Biochemist: The antibody Fv covers a mostly helical surface, with a little adjoining loop, on a putative XRE-family transcriptional regulator from the Burkholderia cepacia complex.

The target sequence is MHTSKTISALRTKAKLTQKQIASALGCSQPHVHYLEHGDVKKPRTSAAMVDGLKALCAKHGVPVVQ

The starting design is VH: QVQLVQSGAEVKKPGSSVKVSCKASGYDFTFSIFNWVRQAPGQGLEWMGWINVLNGRTYYNPKFKGRVTITADKSTSTAYMELSSLRSEDTAVYYCARGDILEDPTYWGQGTTVTVSS VL: DIVMTQSPDSLAVSLGERATINCRSSQSLRDLEGINDLEWYQQKPGQPPKLLIYKASDRASGVPDRFSGSGSGTDFTLTISSLQAEDVAVYYCFHDISDMNTFGGGTKVEIK

Backbone model:
């Protein structure tokens, strides 16, 4: 899963806010901002966060970015 | 149509516990955040805590010092709030309020009167 | 904890006149995307609260346009442009900028 691109797709295609995504991931808004825009090669993404992203993608018909 | 139906009124003795239910219908329960709010007679609204049904996270108002437990049962689409070690000042109307993780509008239950008397 | 202070505690307004209610927070309610995380609720006697305004200025579905919210950061206002009899209620501000949520103390609006 491409975490940053999947978050960007949810924000642009499903028009979700960072706060809404954070709620589904069980993390803070600053952490969502970091996952989307941070320059990291190994983003800190828990299994619960991956599950939350998949749930949002399924709910909104947005493909997970691989 | 979204509906939140709460359990009926309760009369309790000091030191006991109460568990109020909030049954939800008319929407996807999985993406719900349930808040519990109480209102003592003649007083303002007091937020008690929330549960995120999607991931099971909870957060409680520290004022209650761990006397509050909020749970959700996806199989019955029901949220619960349990308040332990009841005191007379816990006499109030208890509301559940549901927000969708993805939407801002909040729906409220009808309220449950809890009376704590010796 | 964020303290929410409403003023006035009560307000008497003639039918058709403007009612103005203020809410101040001890910390900014503006999030990283610039969204003000402030809501206004209306509560009539014997009824649960009803959402009027979210994001400081967005009207909830079915709320008449005489209700408007304004402000940013720490200073917010609910305005009823022309008070109707059915607007007699207690009004509460509320925030959920963080995991800890708080209501203001309430403002009672009555007909003068």
């Amino acid at each position: 899963m491409h975490t940053s691109k999947t978050i960007s797709a949810l924000r642009t295609k499903a028009k979700l806010t960072q706060k809404q995504i954070a709620s589904a991931l069980g993390c803070s808004q600053p952490h969502v901002h970091y996952l989307e825009h941070g320059d990291v090669k190994k983003p800190r993404t828990s299994a619960a966060m991956v599950d939350g992203l998949k749930a949002l993608c399924a709910k909104h018909g947005v493909p997970v970015v691989q | 149509q979204v509906q939140l139906v709460q359990s009926g009124a309760e009369v309790k003795k000091p030191g006991s516990s109460v568990k109020v239910s909030c049954k939800a219908s008319g929407y996807d329960f999985t993406f719900s955040i349930f808040n519990w709010v109480r209102q003592a007679p003649g007083q303002g609204l007091e937020w008690m805590g929330w549960i995120n049904v999607l991931n099971g996270r909870t957060y409680y108002n520290p004022k209650f010092k761990g006397r509050v437990t909020i749970t959700a049962d996806k199989s019955t689409s029901t949220a619960y709030m349990e308040l332990s070690s009841l005191r007379s000042e816990d006499t109030a109307v208890y509301y559940c309020a549901r927000g969708d993780i993805l939407e801002d509008p909040t729906y409220w239950g009808q309220g449950t009167t809890v009376t704590v008397s010796s | 904890d964020i303290v929410m202070t409403q003023s006035p505690d009560s307000l008497a307004v003639s039918l058709g006149e403007r009612a103005t209610i203020n809410c101040r927070s001890s910390q900014s309610l503006r999030d990283l995307e610039g969204i003000n995380d402030l809501e206004w609720y209306q509560q009539k006697p014997g009824q649960p609260p009803k959402l009027l305004i979210y994001k400081a200025s967005d009207r909830a579905s079915g709320v008449p346009d005489r209700f408007s919210g304004s402000g940013s950061g720490t200073d917010f206002t609910l305005t009823i442009s022309s008070l109707q009899a059915e607007d007699v209620a207690v009004y509460y501000c509320f925030h959920d900028i963080s995991d800890m949520n708080t209501f203001g103390g309430g403002t009672k609006v009555e007909i003068k």

How does the binder sit on that surface?

Structural biologist: The heavy chain lies over target S23 to G26 and the helix carrying A55, K59 and H60. The light chain covers target R11, T17 to K19, Q29 and P30. Numbering is sequential along each chain. All structures and outcomes here come from computation, not experiment. Each step is compared with the baseline, the best design so far.

Biochemist: The first swap is heavy-chain L102->R, in CDR-H3. What happens?

Structural biologist: It scores below the baseline. The leucine rests against target L16, K59 and H60, and its backbone hydrogen-bonds to target Q20. With arginine there is no reliable pose to inspect, but a long, positive side chain probably sits poorly beside a lysine.

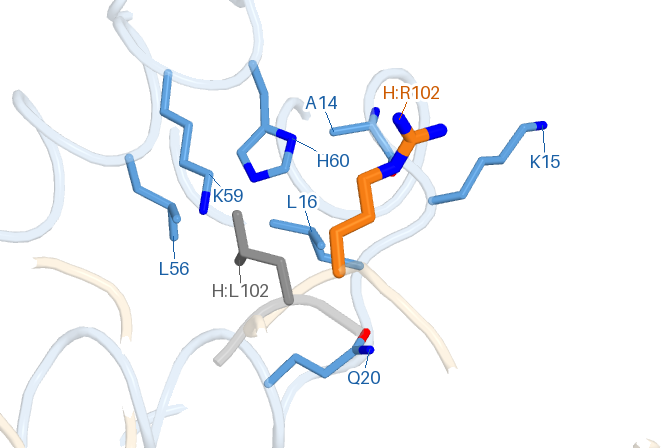
Heavy-chain L102->R near target L16, Q20, K59 and H60, with the old side chain gray, the new one orange and target residues blue. Only one of the repeated predictions is pictured each time, with dashes for its possible hydrogen bonds; the discussion ignores those that don't recur across predictions.

Biochemist: What about heavy-chain D28->S with light-chain I97->P?

Structural biologist: That pair falls far below the baseline. D28, in CDR-H1, forms a salt bridge with target K59, while I97, in CDR-L3, only grazes target K19. Serine removes the charge and proline restricts the loop's backbone. Either could matter, and the variant's placement is too uncertain to tell.

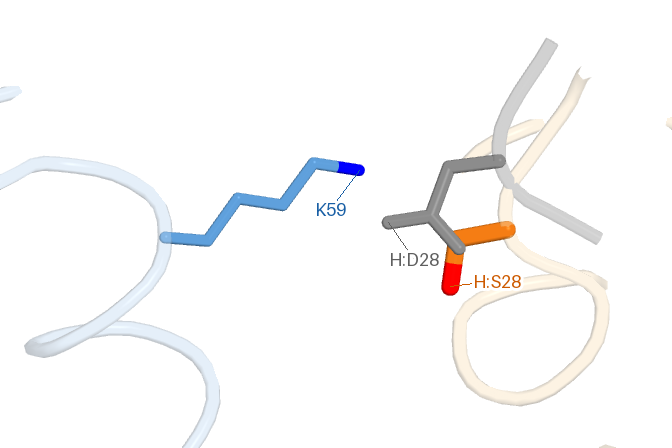
Heavy-chain D28->S beside target K59.

Biochemist: And light-chain E33->H/D37->Y/I97->Q?

Structural biologist: Far below the baseline, with no dependable pose. In CDR-L1, E33 forms a salt bridge with target R11, lies against T17 and Q18, and hydrogen-bonds to the Q18 backbone. D37 pairs with target K19, which I97 merely brushes. Replacing both acids with rings plausibly mismatches this positive patch, though no swap can be singled out.

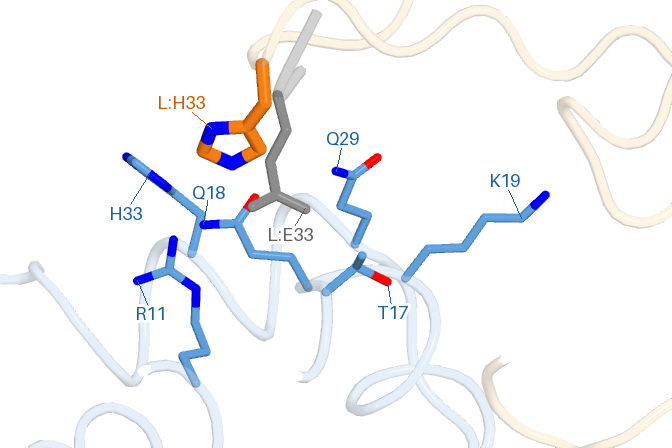
Light-chain E33->H, laid onto the earlier pose, near target R11, T17, Q18 and K19.

Biochemist: How does heavy-chain L102->P do?

Structural biologist: It scores far below the baseline, and the complex is no longer predicted with confidence. Proline has no backbone NH and limits how a loop can bend. It may distort CDR-H3 just where the leucine hydrogen-bonds to target Q20 and leans on L16, K59 and H60.

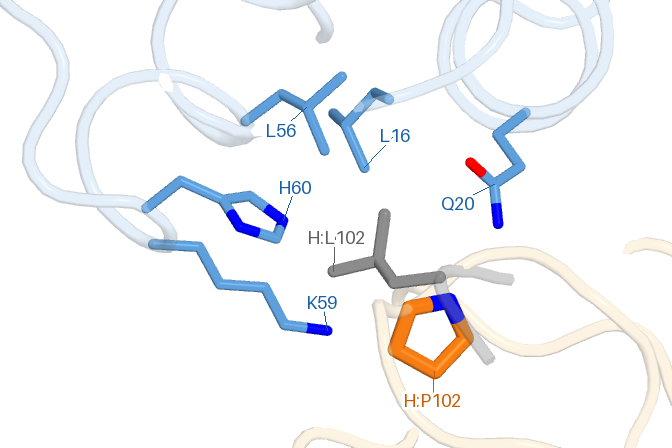
Heavy-chain L102->P among target L16, Q20, L56, K59 and H60.

Biochemist: Next is light-chain D31->Q, in CDR-L1.

Structural biologist: The result is far below the baseline. The aspartate sits against target Q29 and hydrogen-bonds to it. Glutamine can form hydrogen bonds too, but it is longer and neutral, so reach or charge may matter here. Without a trustworthy pose, that remains a guess.

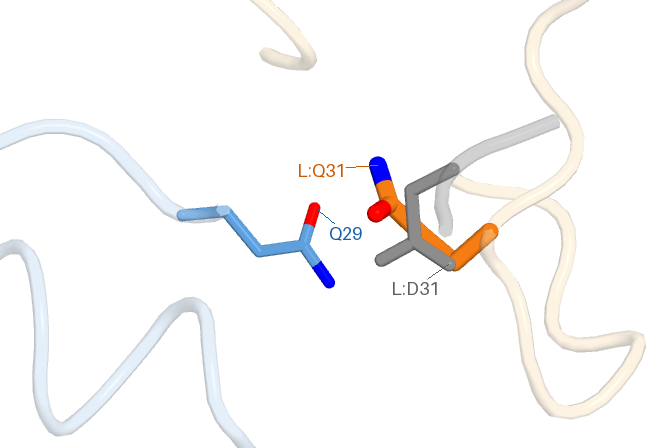
Light-chain D31->Q, laid onto the earlier pose, beside target Q29.

Biochemist: What comes of heavy-chain L54->Y/N55->E with light-chain L32->Y?

Structural biologist: Together they score far below the baseline. In CDR-H2, L54 touches target A24 and N55 hydrogen-bonds to the backbone of target S23. Light-chain L32, in CDR-L1, covers target Q29 and P30. Glutamate lacks asparagine's side-chain hydrogen-bond donor, and the tyrosines add bulk. No clear pose emerges to show which matters.

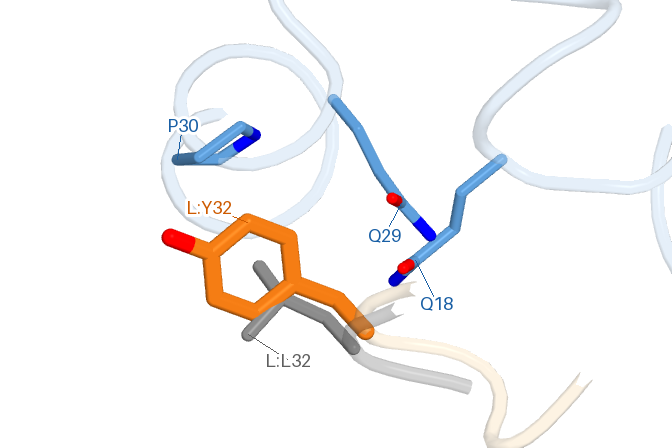
Light-chain L32->Y, laid onto the earlier pose, near target Q18, Q29 and P30.

Biochemist: And light-chain L32->F/E33->D/I97->L?

Structural biologist: This set scores above the baseline, and all three swaps carry forward. F32 still covers target Q29 and P30, and gains a backbone hydrogen bond to Q29. The shorter D33 keeps the salt bridge to target R11 and the hydrogen bond and packing at Q18, but leaves T17. L97, like the isoleucine, hardly reaches target K19. Nearby, light-chain D31 loses its hydrogen bond to Q29, so that bond seems dispensable. A ring against proline and a preserved charge pair make chemical sense, but the credit belongs to the set.

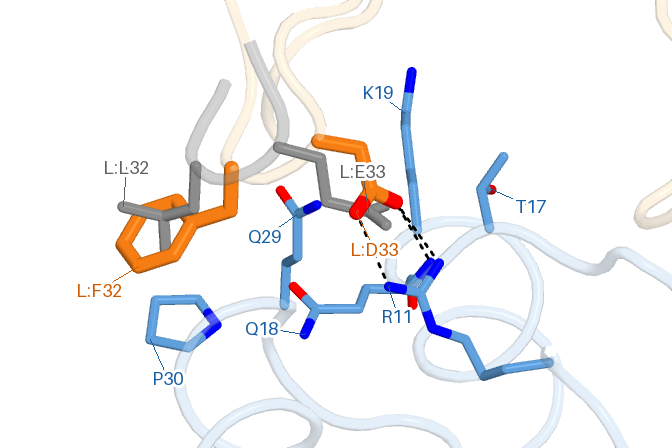
Light-chain L32->F/E33->D near target R11, Q18, Q29 and P30.

Biochemist: Now heavy-chain I101->H with light-chain I35->T?

Structural biologist: They land far below the new baseline, without a convincing pose. I101, in CDR-H3, fits against target S23 and A24, and I35, in CDR-L1, against target T17. Both swaps replace a hydrophobic side chain with a more polar one, which may spoil the packing at either site.

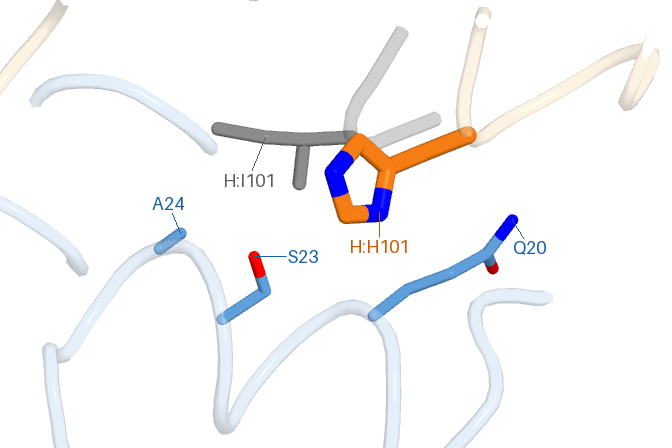
Heavy-chain I101->H, laid onto the earlier pose, near target Q20, S23 and A24.

Biochemist: What does light-chain F32->R do?

Structural biologist: It drops the design far below the baseline. Phenylalanine offers a flat, nonpolar face to target Q29 and P30 while its backbone bonds to Q29. The arginine variant cannot be placed reliably. My inference is that a flexible, charged side chain makes a poor partner for the proline ring.

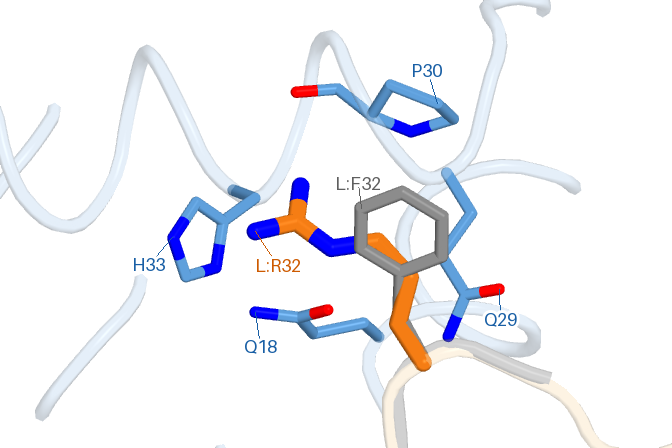
Light-chain F32->R, laid onto the earlier pose, near target Q29, P30 and H33.

Biochemist: And light-chain D37->N/D58->E?

Structural biologist: That scores above the baseline, so both swaps stay. N37 still lies against target K19 but gives up the salt bridge. Position 58, in CDR-L2, makes no consistent target contact with either acid. The contacts don't explain the gain. Light-chain D96 also pairs with K19 in this design, which may make the charge at 37 expendable.

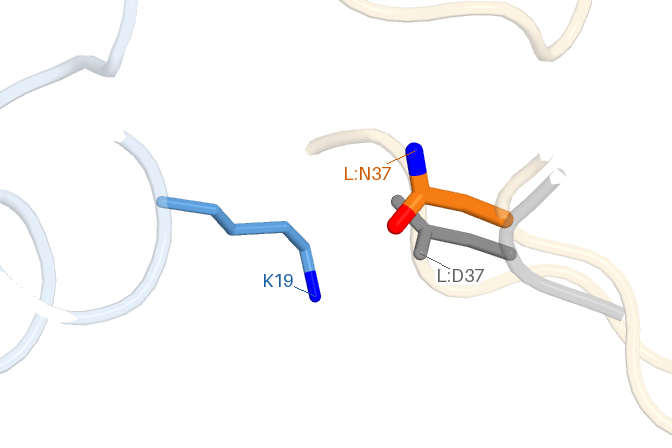
Light-chain D37->N beside target K19.

Biochemist: How about light-chain F32->L/D96->N?

Structural biologist: It scores about level with the baseline, which stays as it is. Leucine covers target Q29, P30 and H33, as phenylalanine does in the current model. In CDR-L3, N96 keeps the backbone hydrogen bond to target K19 and loses the salt bridge. Unless the swaps offset each other, neither the ring nor that charge looks essential.

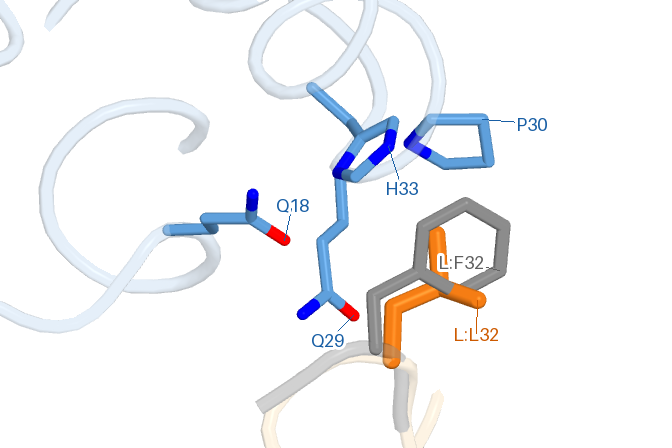
Light-chain F32->L near target Q29, P30 and H33.

Biochemist: Next, heavy-chain L54->W with light-chain I35->S.

Structural biologist: The pair comes out far below the baseline, and its pose is uncertain. Tryptophan may be too large where L54 meets target A24, while serine may be too small and polar to replace I35 against target T17. The two effects can't be separated.

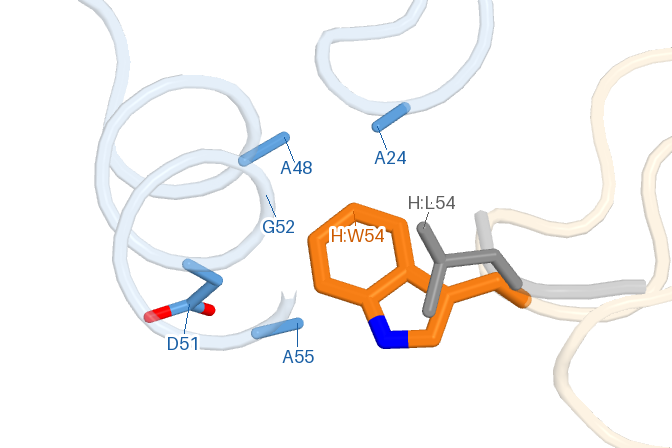
Heavy-chain L54->W, laid onto the earlier pose, near target A24 and A55.

Biochemist: What happens with heavy-chain L102->N?

Structural biologist: It scores above the baseline and is carried forward. In the outgoing baseline, leucine lies against target L56, K59 and H60. Asparagine keeps the backbone bond to target Q20, lets go of L56 and K59, and adds a hydrogen bond to H60 while still touching it. Heavy-chain L54 also gains contact with target A55. The gain belongs to this swap alone. A compact, neutral amide probably suits the histidine while avoiding arginine's charge and proline's backbone constraint.

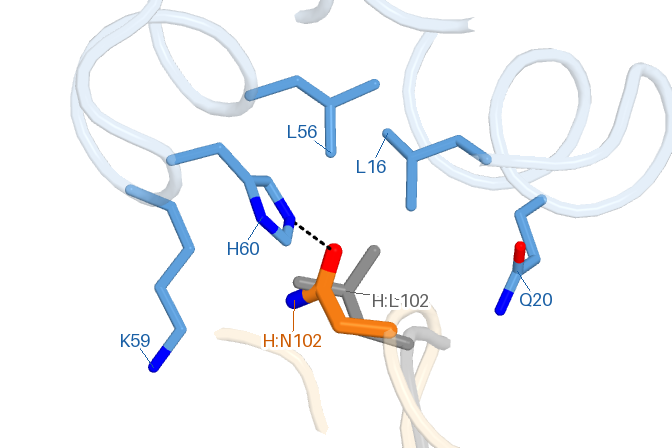
Heavy-chain L102->N among target Q20, L56, K59 and H60.

Biochemist: And heavy-chain D28->I/N102->R with light-chain D96->E?

Structural biologist: Far below the baseline. R102 keeps the backbone bond to target Q20 and packs against K59 and H60, but it loses the H60 hydrogen bond and brings positive charge close to K59. E96 retains the backbone bond to target K19 without the salt bridge. Position 28 now only skims K59, as either aspartate or isoleucine, and heavy-chain L54 loses target A55. Repulsion would fit the earlier arginine result, though the other swaps may contribute.

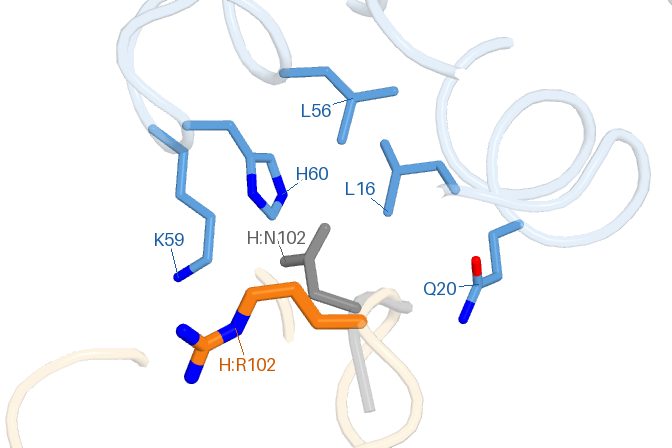
Heavy-chain N102->R among target Q20, L56, K59 and H60.

Biochemist: What about heavy-chain F31->Y, in CDR-H1?

Structural biologist: That scores far below the baseline. The phenylalanine lies on target A55 and K59, and adding just a hydroxyl leaves no credible pose. Perhaps the hydroxyl crowds the helix, or is buried without a hydrogen-bond partner.

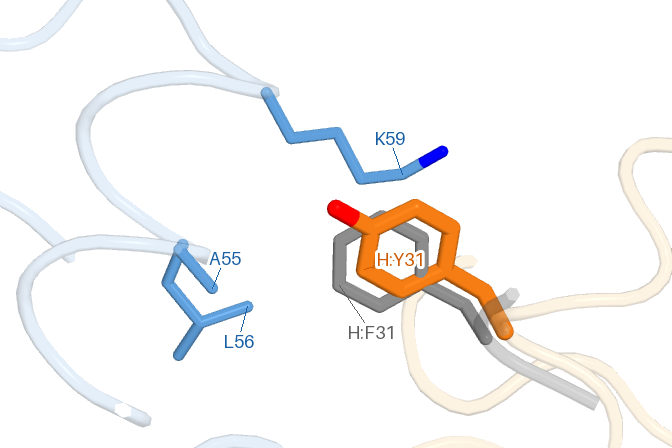
Heavy-chain F31->Y near target A55, L56 and K59.

Biochemist: And light-chain F32->L/D33->Y/N37->H?

Structural biologist: The combination ends up far below the baseline, with no secure placement. F32 covers target Q29, P30 and H33, D33 engages target R11 and Q18, and N37 touches target K19. Leucine at 32 has been tolerated before, so suspicion falls on the other swaps. Tyrosine cannot keep the R11 salt bridge, and histidine may fit poorly beside K19.

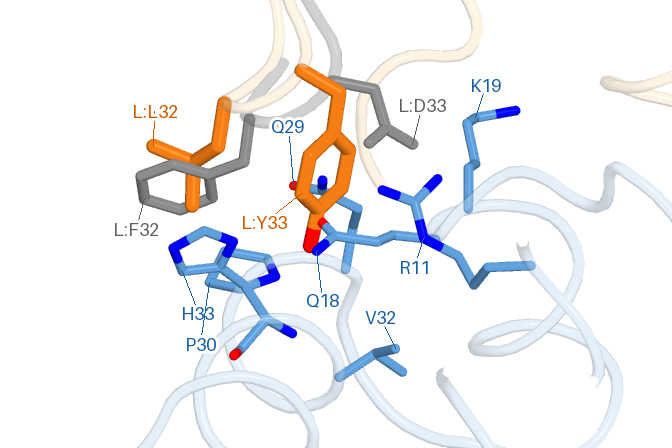
Light-chain F32->L/D33->Y, laid onto the earlier pose, near target R11, Q18, Q29, P30 and H33.

Biochemist: How does heavy-chain I101->L with light-chain I35->Y fare?

Structural biologist: It scores far below the baseline. I101 now nestles against target Q20, S23 and A24, with a backbone hydrogen bond to Q20. Leucine keeps that bond but packs only against S23. Y35 touches target T17, as the isoleucine does. Elsewhere in the heavy chain, F31 gains target L56 and L54 loses A55. Isoleucine's branching may fit the helix better, but the tyrosine could also be responsible.

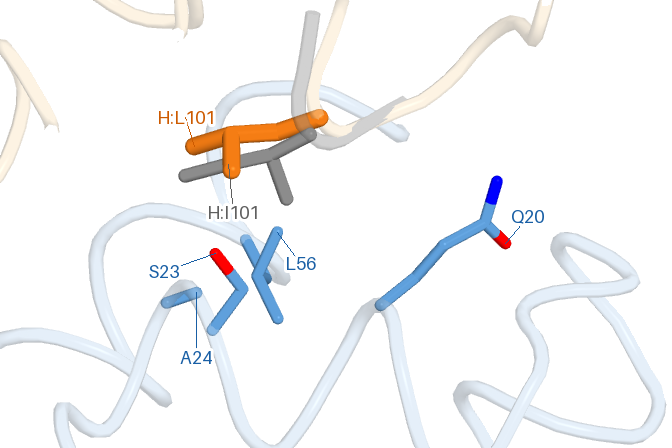
Heavy-chain I101->L near target Q20, S23 and A24.

Biochemist: Which design is best overall?

Structural biologist: The one with heavy-chain L102->N and light-chain L32->F/E33->D/D37->N/D58->E/I97->L. It scores far above the start, and its interface is predicted with confidence.

Its sequence is VH: QVQLVQSGAEVKKPGSSVKVSCKASGYDFTFSIFNWVRQAPGQGLEWMGWINVLNGRTYYNPKFKGRVTITADKSTSTAYMELSSLRSEDTAVYYCARGDINEDPTYWGQGTTVTVSS VL: DIVMTQSPDSLAVSLGERATINCRSSQSLRDFDGINNLEWYQQKPGQPPKLLIYKASERASGVPDRFSGSGSGTDFTLTISSLQAEDVAVYYCFHDLSDMNTFGGGTKVEIK

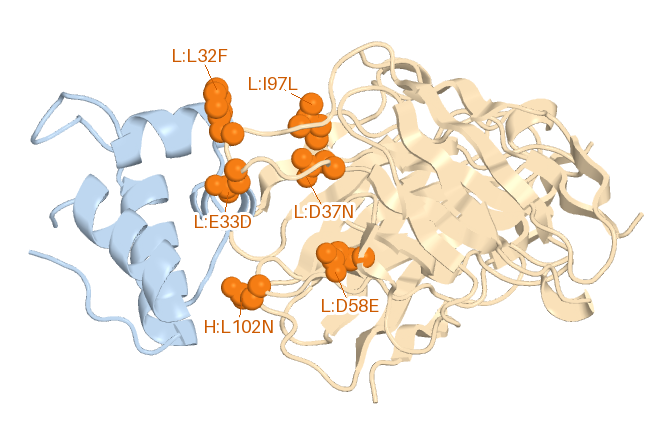
The final complex, with the target pale blue, the binder pale orange and side chains that differ from the start as orange spheres.

Biochemist: So what does this target want from a binder?

Structural biologist: In the heavy chain, the predictions favor phenylalanine at 31 against target A55 and K59, and a compact, neutral hydrogen-bonding residue at 102 for target H60. Leucine at 54 and isoleucine at 101 supply nonpolar packing around target A24. Heavy-chain N52 and N55 bond to the target S23 backbone, with R57 against target G26.

In the light chain, they favor aspartate at 31 beside target Q29, phenylalanine or leucine at 32 over target P30, an acid at 33 for target R11, and isoleucine at 35 against target T17. Light-chain N37 and D96 meet target K19, where salt bridges appear less important.

The clearest things to avoid are arginine or proline at heavy-chain 102, tyrosine at heavy-chain 31, glutamine at light-chain 31 and arginine at light-chain 32. On weaker evidence from combined swaps, the predictions also disfavor large rings at heavy-chain 54, losing the acid at light-chain 33, and replacing either interface isoleucine.